The target is large ribosomal subunit protein mL53, from Unionidae.

Target sequence: MSLKIKQAIGTLLQTFHLRAIKNFKFSFDPYGNNTRSVRDMVFHMHSPRILQTNQNCSMKVNVMSDKSEPRIDITFVDGHKVLFKTENLTTLDILQRLKTFNAEKDPKKDENAAEAVAATKKGKIARKK

Starting binder: DGELRARAHVEDAILHVIFRVGDEPDFRMPFELDPDSISEEEILHKFNVALEIFIELREDQNQ

Modelled complex:
Amino acid sequence: MSLKIKQAIGTLLQTFHLRAIKNFKFSFDPYGNNTRSVRDMVFHMHSPRILQTNQNCSMKVNVMSDKSEPRIDITFVDGHKVLFKTENLTTLDILQRLKTFNAEKDPKKDENAAEAVAATKKGKIARKK
Amino acid sequence: DGELRARAHVEDAILHVIFRVGDEPDFRMPFELDPDSISEEEILHKFNVALEIFIELREDQNQ
């Protein structure tokens, strides 16, 4: 991945928020083709900073075994549903399009509950590696 | 790097895989399970998928 692309992704992630998103579902076969961008999106969207932007957003990862095309299903808070068929989309493509939808559907910015981020923790029994 | 620790638990047909490196905040990924056929093999498969995502993409981020 070129340095310019990494910088563009970082910039988009730095201001990314889930305020307009109700559900985020990732579906891919780990043995299928062209799964890099959906795996990138799983990693980025589960980062603690992004999750804190909307604690009511539901995240689910669906691991498939039938070689189906990788995809991301998003339901926005207004009920609108978007499907990304990620086989031919890069991580940058997906983030750019989501930023546009988020801007259109943002219920307005607030500086709510930023303090709650620091209180999240769950250290329990280690199991496997 | 810090020491990588991983754990997982099942709640309501969701496999929660949690990673921690050193003193960093927990990184959590929820995977759907088939409620009709939850098996040890399925859990291990999805845990390995989560591990590959975390290790591979974390290394890319650190480059």
């Amino acid at each position: 991945m070129s340095l310019k692309i990494k910088q563009a992704i970082g910039t988009l992630l730095q201001t990314f928020h889930l305020r307009a998103i109700k559900n985020f579902k990732f579906s891919f076969d780990p043995y299928g083709n062209n799964t890099r961008s959906v795996r990138d999106m799983v990693f980025h969207m589960h980062s603690p900073r992004i999750l804190q932007t909307n604690q009511n957003c539901s995240m689910k990862v669906n691991v498939m075994s039938d070689k189906s095309e990788p995809r991301i299903d998003i339901t926005f808070v207004d009920g609108h549903k978007v499907l990304f068929k990620t086989e031919n989309l890069t991580t940058l493509d997906i983030l750019q399009r989501l930023k546009t939808f988020n801007a259109e559907k943002d219920p307005k910015k607030d500086e709510n509950a930023a303090e709650a981020v620091a209180a999240t923790k769950k250290g329990k029994i280690a199991r496997k590696k | 790097d810090g020491e990588l620790r991983a754990r997982a638990h099942v709640e309501d047909a969701i496999l929660h895989v949690i990673f921690r490196v050193g003193d960093e905040p927990d990184f959590r990924m929820p995977f759907e399970l088939d409620p009709d056929s939850i098996s040890e093999e399925e859990i291990l498969h999805k845990f390995n998928v989560a591990l590959e995502i975390f290790i591979e993409l974390r290394e890319d981020q650190n480059q």

Every structure and binding outcome described here is a computed prediction, and none has been measured.

Could L4Q/K46W cost the binder some of its grip? Binder L4 has no regular contact with the target, while K46, on the binder's helix, rests against target V63. Yes, the predicted grip loosens sharply, and no reliable bound arrangement emerges. Tryptophan may be too bulky beside V63, though losing a leucine could also unsettle the binder's fold.

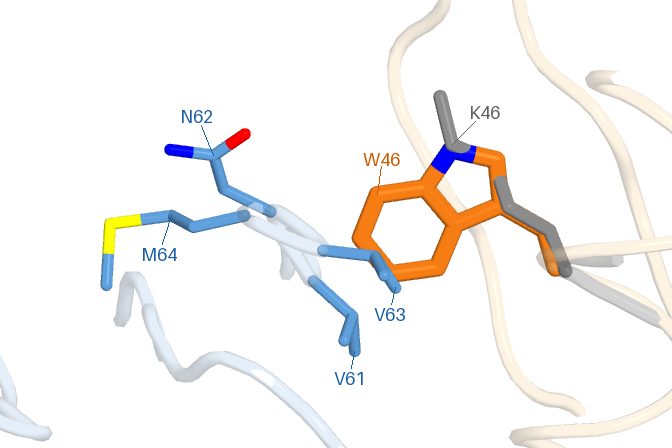
K46W overlaid on the parent's pose near target V61, N62, V63 and M64, with the old side chain in gray, the new one in orange and target residues in blue. In every panel, a dashed line is a polar contact in that particular model; the text follows the consensus of the predictions, so the two can differ.

What does A8G/H9Y/K46N do to binding? Binder A8 and H9 have no lasting target contacts, and K46 leans on target V63. Predicted binding improves, and this design becomes the parent sequence. N46 still meets V63, and binder F27 gains target P48, while binder M29 and P30 let go of target V42 and H46, respectively. A compact, neutral side chain may suit position 46, but the contacts do not reveal which change helps.

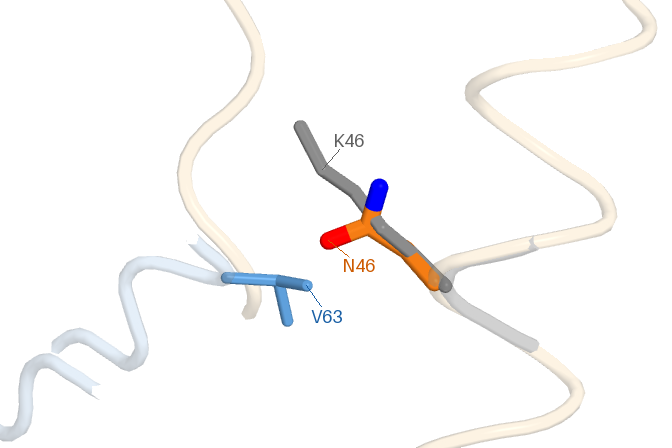
K46N beside target V63.

Does F31Y/I53F/F54L improve the fit? Binder F31 lies against target V61 and V63, I53 against target R39, V42 and F43, and F54 against target F43. No, modelled binding is far worse, with no convincing placement of the binder. These largely greasy contacts may depend on shape, which an extra hydroxyl or a swap between ring and branched side chain would disturb.

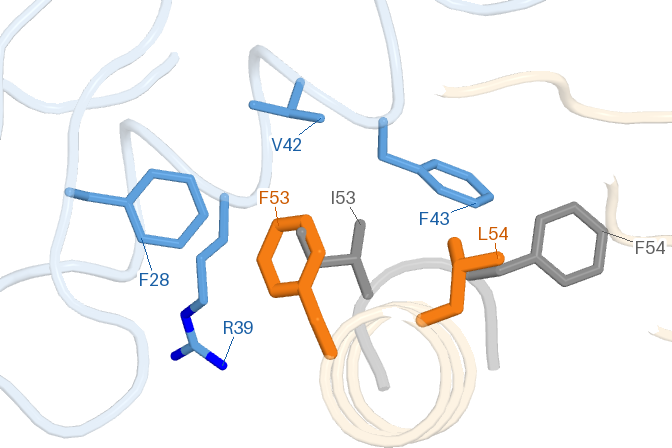
I53F/F54L with target F28, R39, V42 and F43.

Could D26S/F31I/V49Q weaken the binder's hold? Binder D26 grazes target P48, F31 covers target V61 and V63, and V49 nestles against target F28, P30 and V63. Yes, the computed hold is much weaker, and the binder's position becomes uncertain. A polar glutamine probably sits poorly in that nonpolar patch, and isoleucine may not fill the space left by the ring.

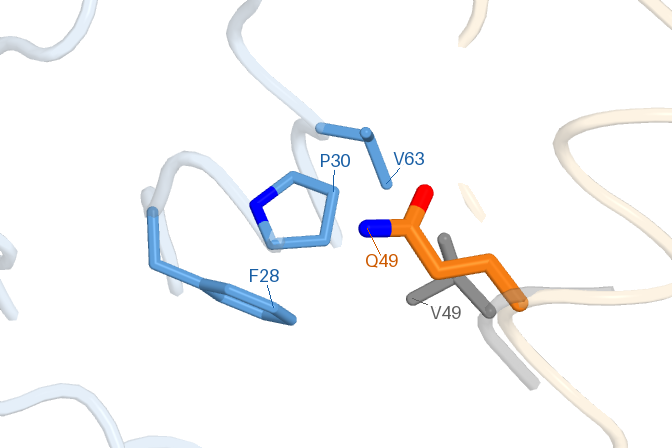
V49Q overlaid on the parent's pose, with target F28, P30 and V63.

How does R28T/F31Y/H45F affect binding? Binder R28 brushes target H46 and L51, F31 contacts the two target valines, and H45 leans on target Y31. Predicted binding falls steeply, leaving no trustworthy complex. This design shares F31Y with an earlier one that also fell, suggesting that a hydroxyl is unwelcome by the valines, although other changes accompany it both times.

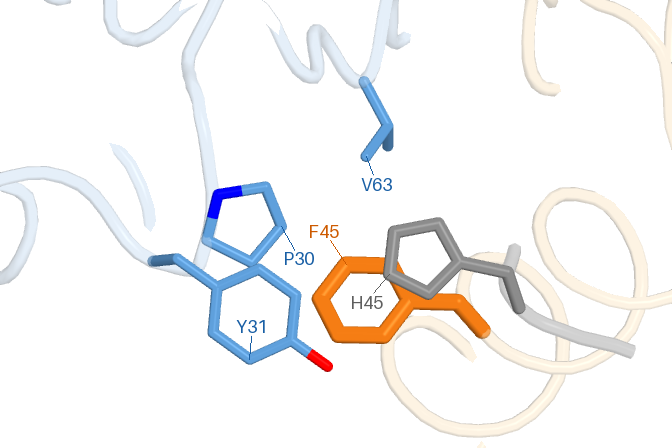
H45F near target P30, Y31 and V63.

Does P30M/F31W make the surfaces match better? Binder P30 touches target M59 and forms a backbone hydrogen bond with target V61, while F31 sits on V61 and V63. No, binding is predicted to be much poorer. M30 and W31 keep the side-chain contacts, and binder M29 regains target V42, but the hydrogen bond from position 30 disappears and binder P25 leaves target P48. The larger side chains may nudge the strand out of alignment.

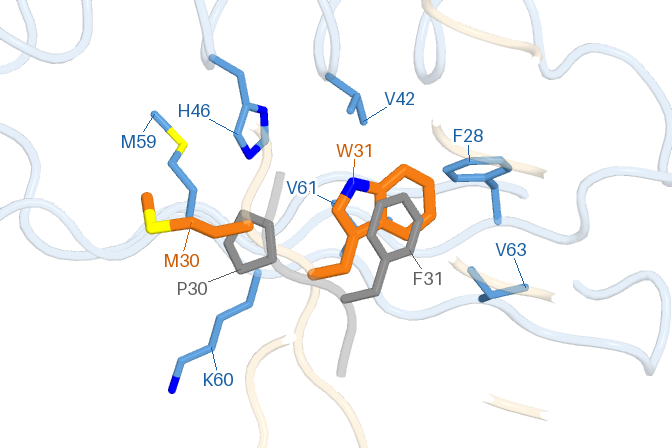
P30M/F31W among target residues including H46, M59, V61 and V63.

Could P30A/E32Y/E56Q loosen the grip? Binder P30 and E32 both make backbone hydrogen bonds with target V61. E32 also forms salt bridges with target K25 and K60, and binder E56 forms one with target R39. Yes, the modelled grip loosens greatly, with no dependable docking. Removing both acids forfeits their pairing with the target's positive charges, a likely cost, and alanine lacks proline's rigidity.

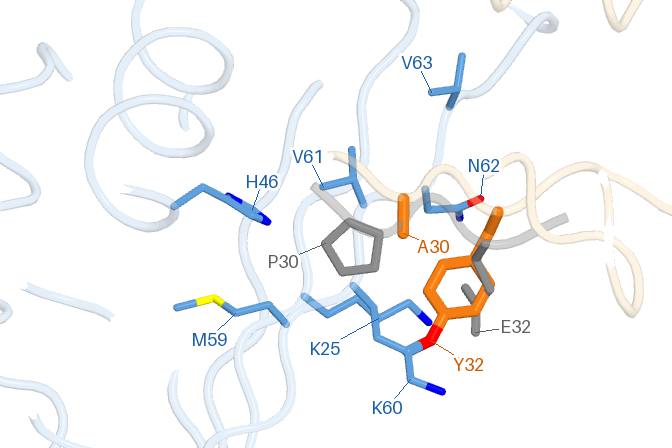
E32Y and P30A near target K25, M59, K60 and V61.

What happens to binding with F27L/E32K/F54Y? Binder F27 spans target F43, H46, S47 and P48, E32 pairs with target K25 and K60, and F54 meets target F43. Predicted binding suffers badly, and no clear complex forms. A lysine facing two lysines would turn attraction into repulsion, and leucine probably covers less of the target than the ring it replaces.

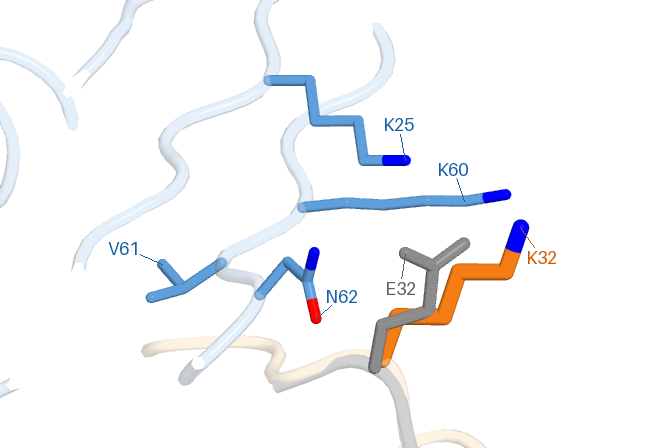
E32K overlaid on the parent's pose, near target K25 and K60.

Does R28L/M29W/E56W give a closer fit? Binder R28 only skims target H46 and L51, M29 rests on H46, and E56 pairs with target R39. No, computed binding is far weaker, and the binder finds no settled position. Two tryptophans may crowd the interface, and the one at 56 cannot supply the negative charge that complements R39.

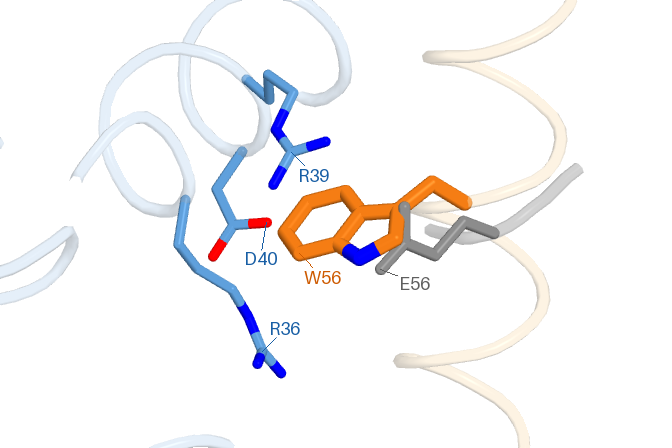
E56W near target R36, R39 and D40.

Could D26A/L57G/R58W cost the binder some grip? Binder D26 lightly touches target P48, L57 lies against target D40 and F43, and R58 also contacts F43. No, the predicted grip tightens greatly, and this becomes the parent sequence.

A26 still grazes P48 and G57 only brushes F43, but W58 sits against that ring and binder M29 now reaches it too. Binder D60 ends up near target D40, a normally unfavorable meeting of like charges. Tryptophan plausibly gives the target's phenylalanine a broad aromatic partner, with glycine making room, though no design separates the three changes.

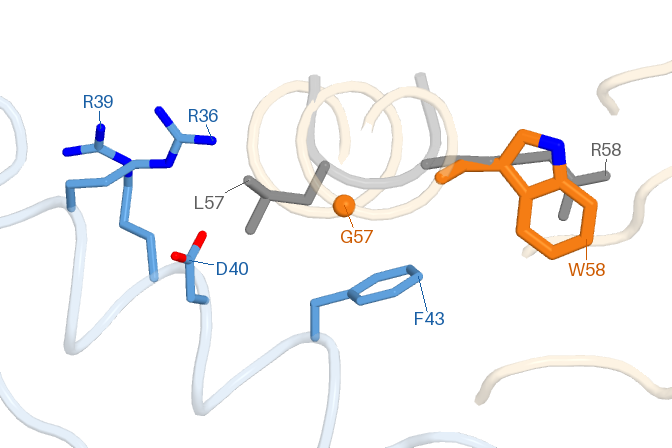
L57G/R58W with target R36, R39, D40 and F43.

What does V17A/L44R do to binding? Neither binder V17, on a strand, nor L44, on the helix, makes lasting contact with the target. Predicted binding improves, and both changes pass into the parent sequence. The new residues also stay clear of the target, so contacts do not explain the gain. An effect on the binder's own fold is possible.

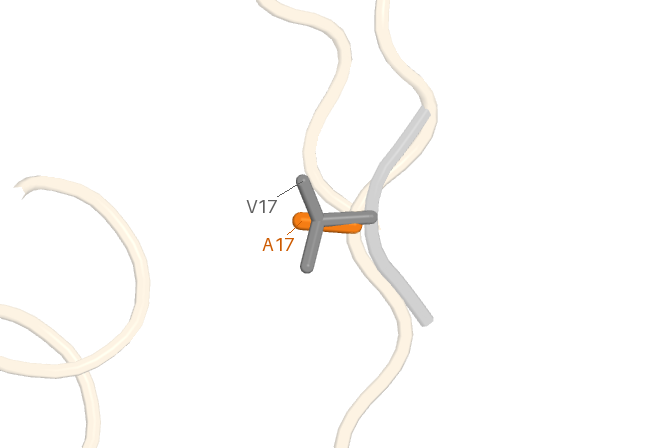
V17A, with no target residue close enough to be drawn.

Does P25A/R28Y/F31L improve complementarity? Binder P25 rests on target P48, R28 is at the fringe of target H46 and L51, and F31 lies on target V61 and V63. No, modelled binding drops sharply, and the complex is no longer well defined. Tyrosine, isoleucine, tryptophan and leucine at 31 have each appeared in much poorer designs. That points to a preference for phenylalanine's shape, although none was tested alone.

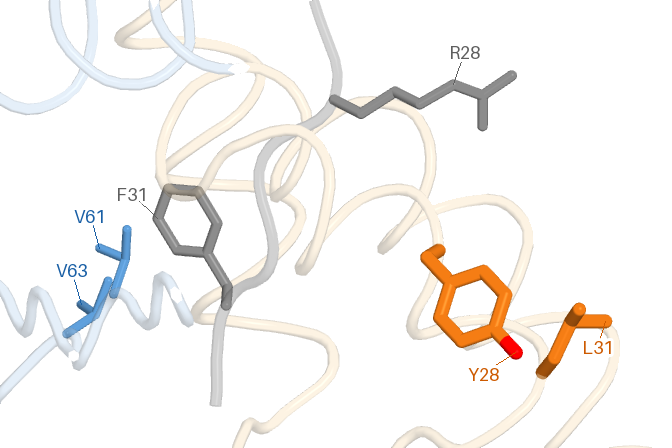
R28Y/F31L overlaid on the parent's pose, with target V61 and V63.

Could A26G/F27W/F54H weaken the hold on the target? Binder A26 just reaches target P48, F27 spreads over target F43, H46, S47 and P48, and F54 touches F43. Yes, the predicted hold weakens greatly. All three new residues keep those partners, but binder W58 loses F43. A larger ring at 27 or a more polar one at 54 may rearrange the cluster around F43, and glycine may slacken the loop.

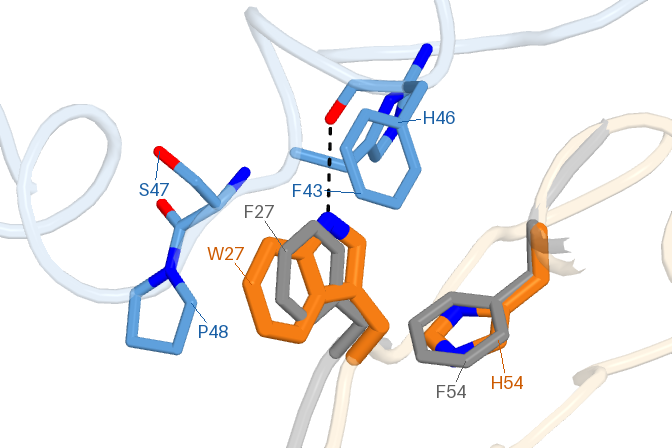
F27W/F54H with target F43, H46, S47 and P48.

How does binding respond to M29E/W58I? Binder M29 contacts target F43 and H46, and W58 also rests on F43. Computed binding is far worse, with no credible bound arrangement. Both changes probably strip cover from F43, one by bringing a charge next to it and the other by removing a broad ring.

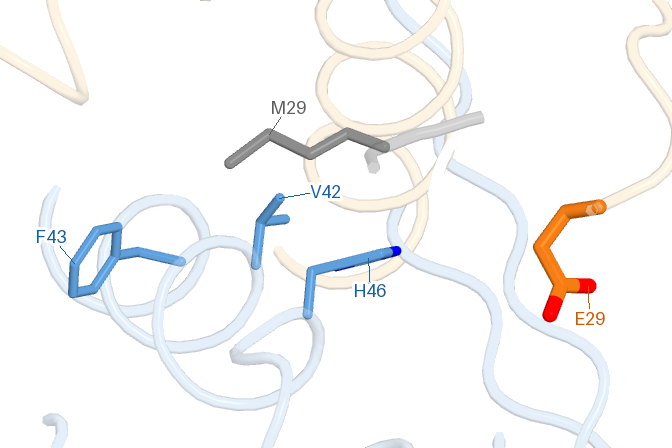
M29E overlaid on the parent's pose, near target V42, F43 and H46.

Does M29E/E32D improve the match? Binder M29 lies against target F43 and H46, while E32 bridges target K25 and K60 and bonds to the backbone of target V61. No, predicted binding is again much worse, and the binder cannot be placed reliably. With W58 intact this time, suspicion falls on the charge at 29, but aspartate may also be too short to reach both lysines.

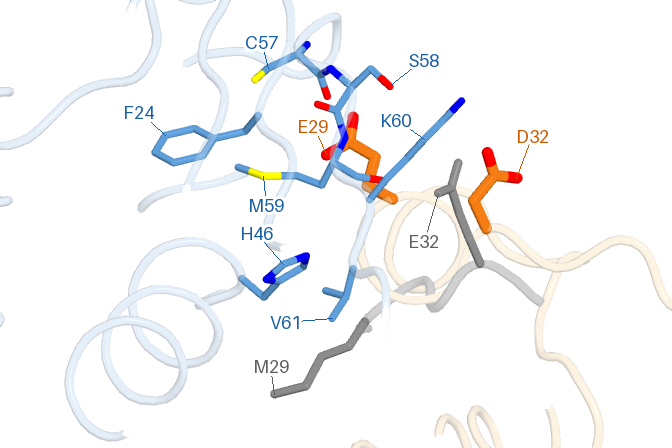
E32D and M29E overlaid on the parent's pose, near target H46, M59, K60 and V61.

Could P25A/M29I/F54Y loosen the binder's grip? Binder P25 touches target P48, M29 touches target F43 and H46, and F54 touches F43. Yes, the modelled grip loosens, though less drastically. A25 and Y54 keep their partners, but I29 reaches only H46, binder W58 loses F43, and binder P30 loses target M59. Methionine's long, flexible, nonpolar chain may fit here better than branched, bulky or charged replacements.

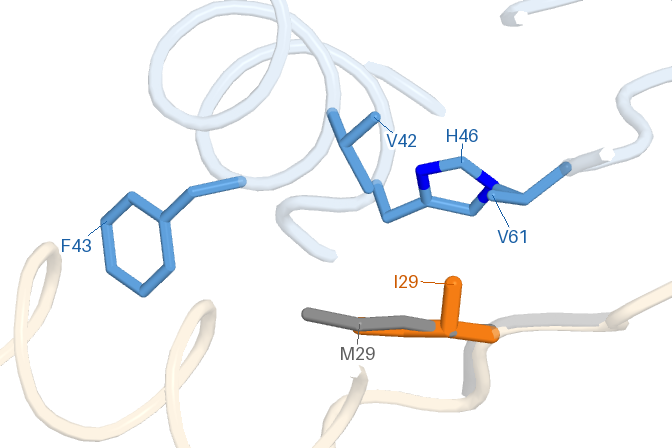
M29I near target V42, F43, H46 and V61.

The best design overall therefore combines A8G/H9Y/K46N, D26A/L57G/R58W and V17A/L44R. It is predicted to bind far better than the starting binder, with a confidently modelled interface.

Final binder: DGELRARGYVEDAILHAIFRVGDEPAFRMPFELDPDSISEEEIRHNFNVALEIFIEGWEDQNQ

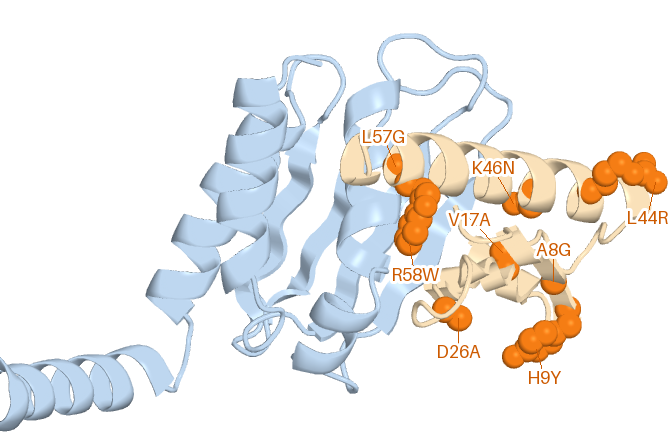
The final complex, with the target in pale blue, the binder in pale orange and side chains that differ from the start as orange spheres.

The predictions favor a binder that surrounds target F43 with nonpolar side chains: phenylalanine at binder positions 27 and 54, methionine at 29, isoleucine at 53 and tryptophan at 58, alongside glycine at 57. They also favor a strand paired with target V61 through the backbones of binder P30 and E32. Beside it, binder F31 covers target V61 and V63, binder V49 fills the patch formed by target F28, P30 and V63, and a compact N46 adjoins V63.

Acidic side chains appear to suit the target's positive charges, with binder E32 facing target K25 and K60, E56 facing R39, and D60 facing R36. The predictions discourage removing or reversing the charges at 32 and 56, placing polar groups at 29 or 49, and resizing the rings at 27, 31 and 54. Because every design changes several residues at once, these preferences for individual positions remain inferences.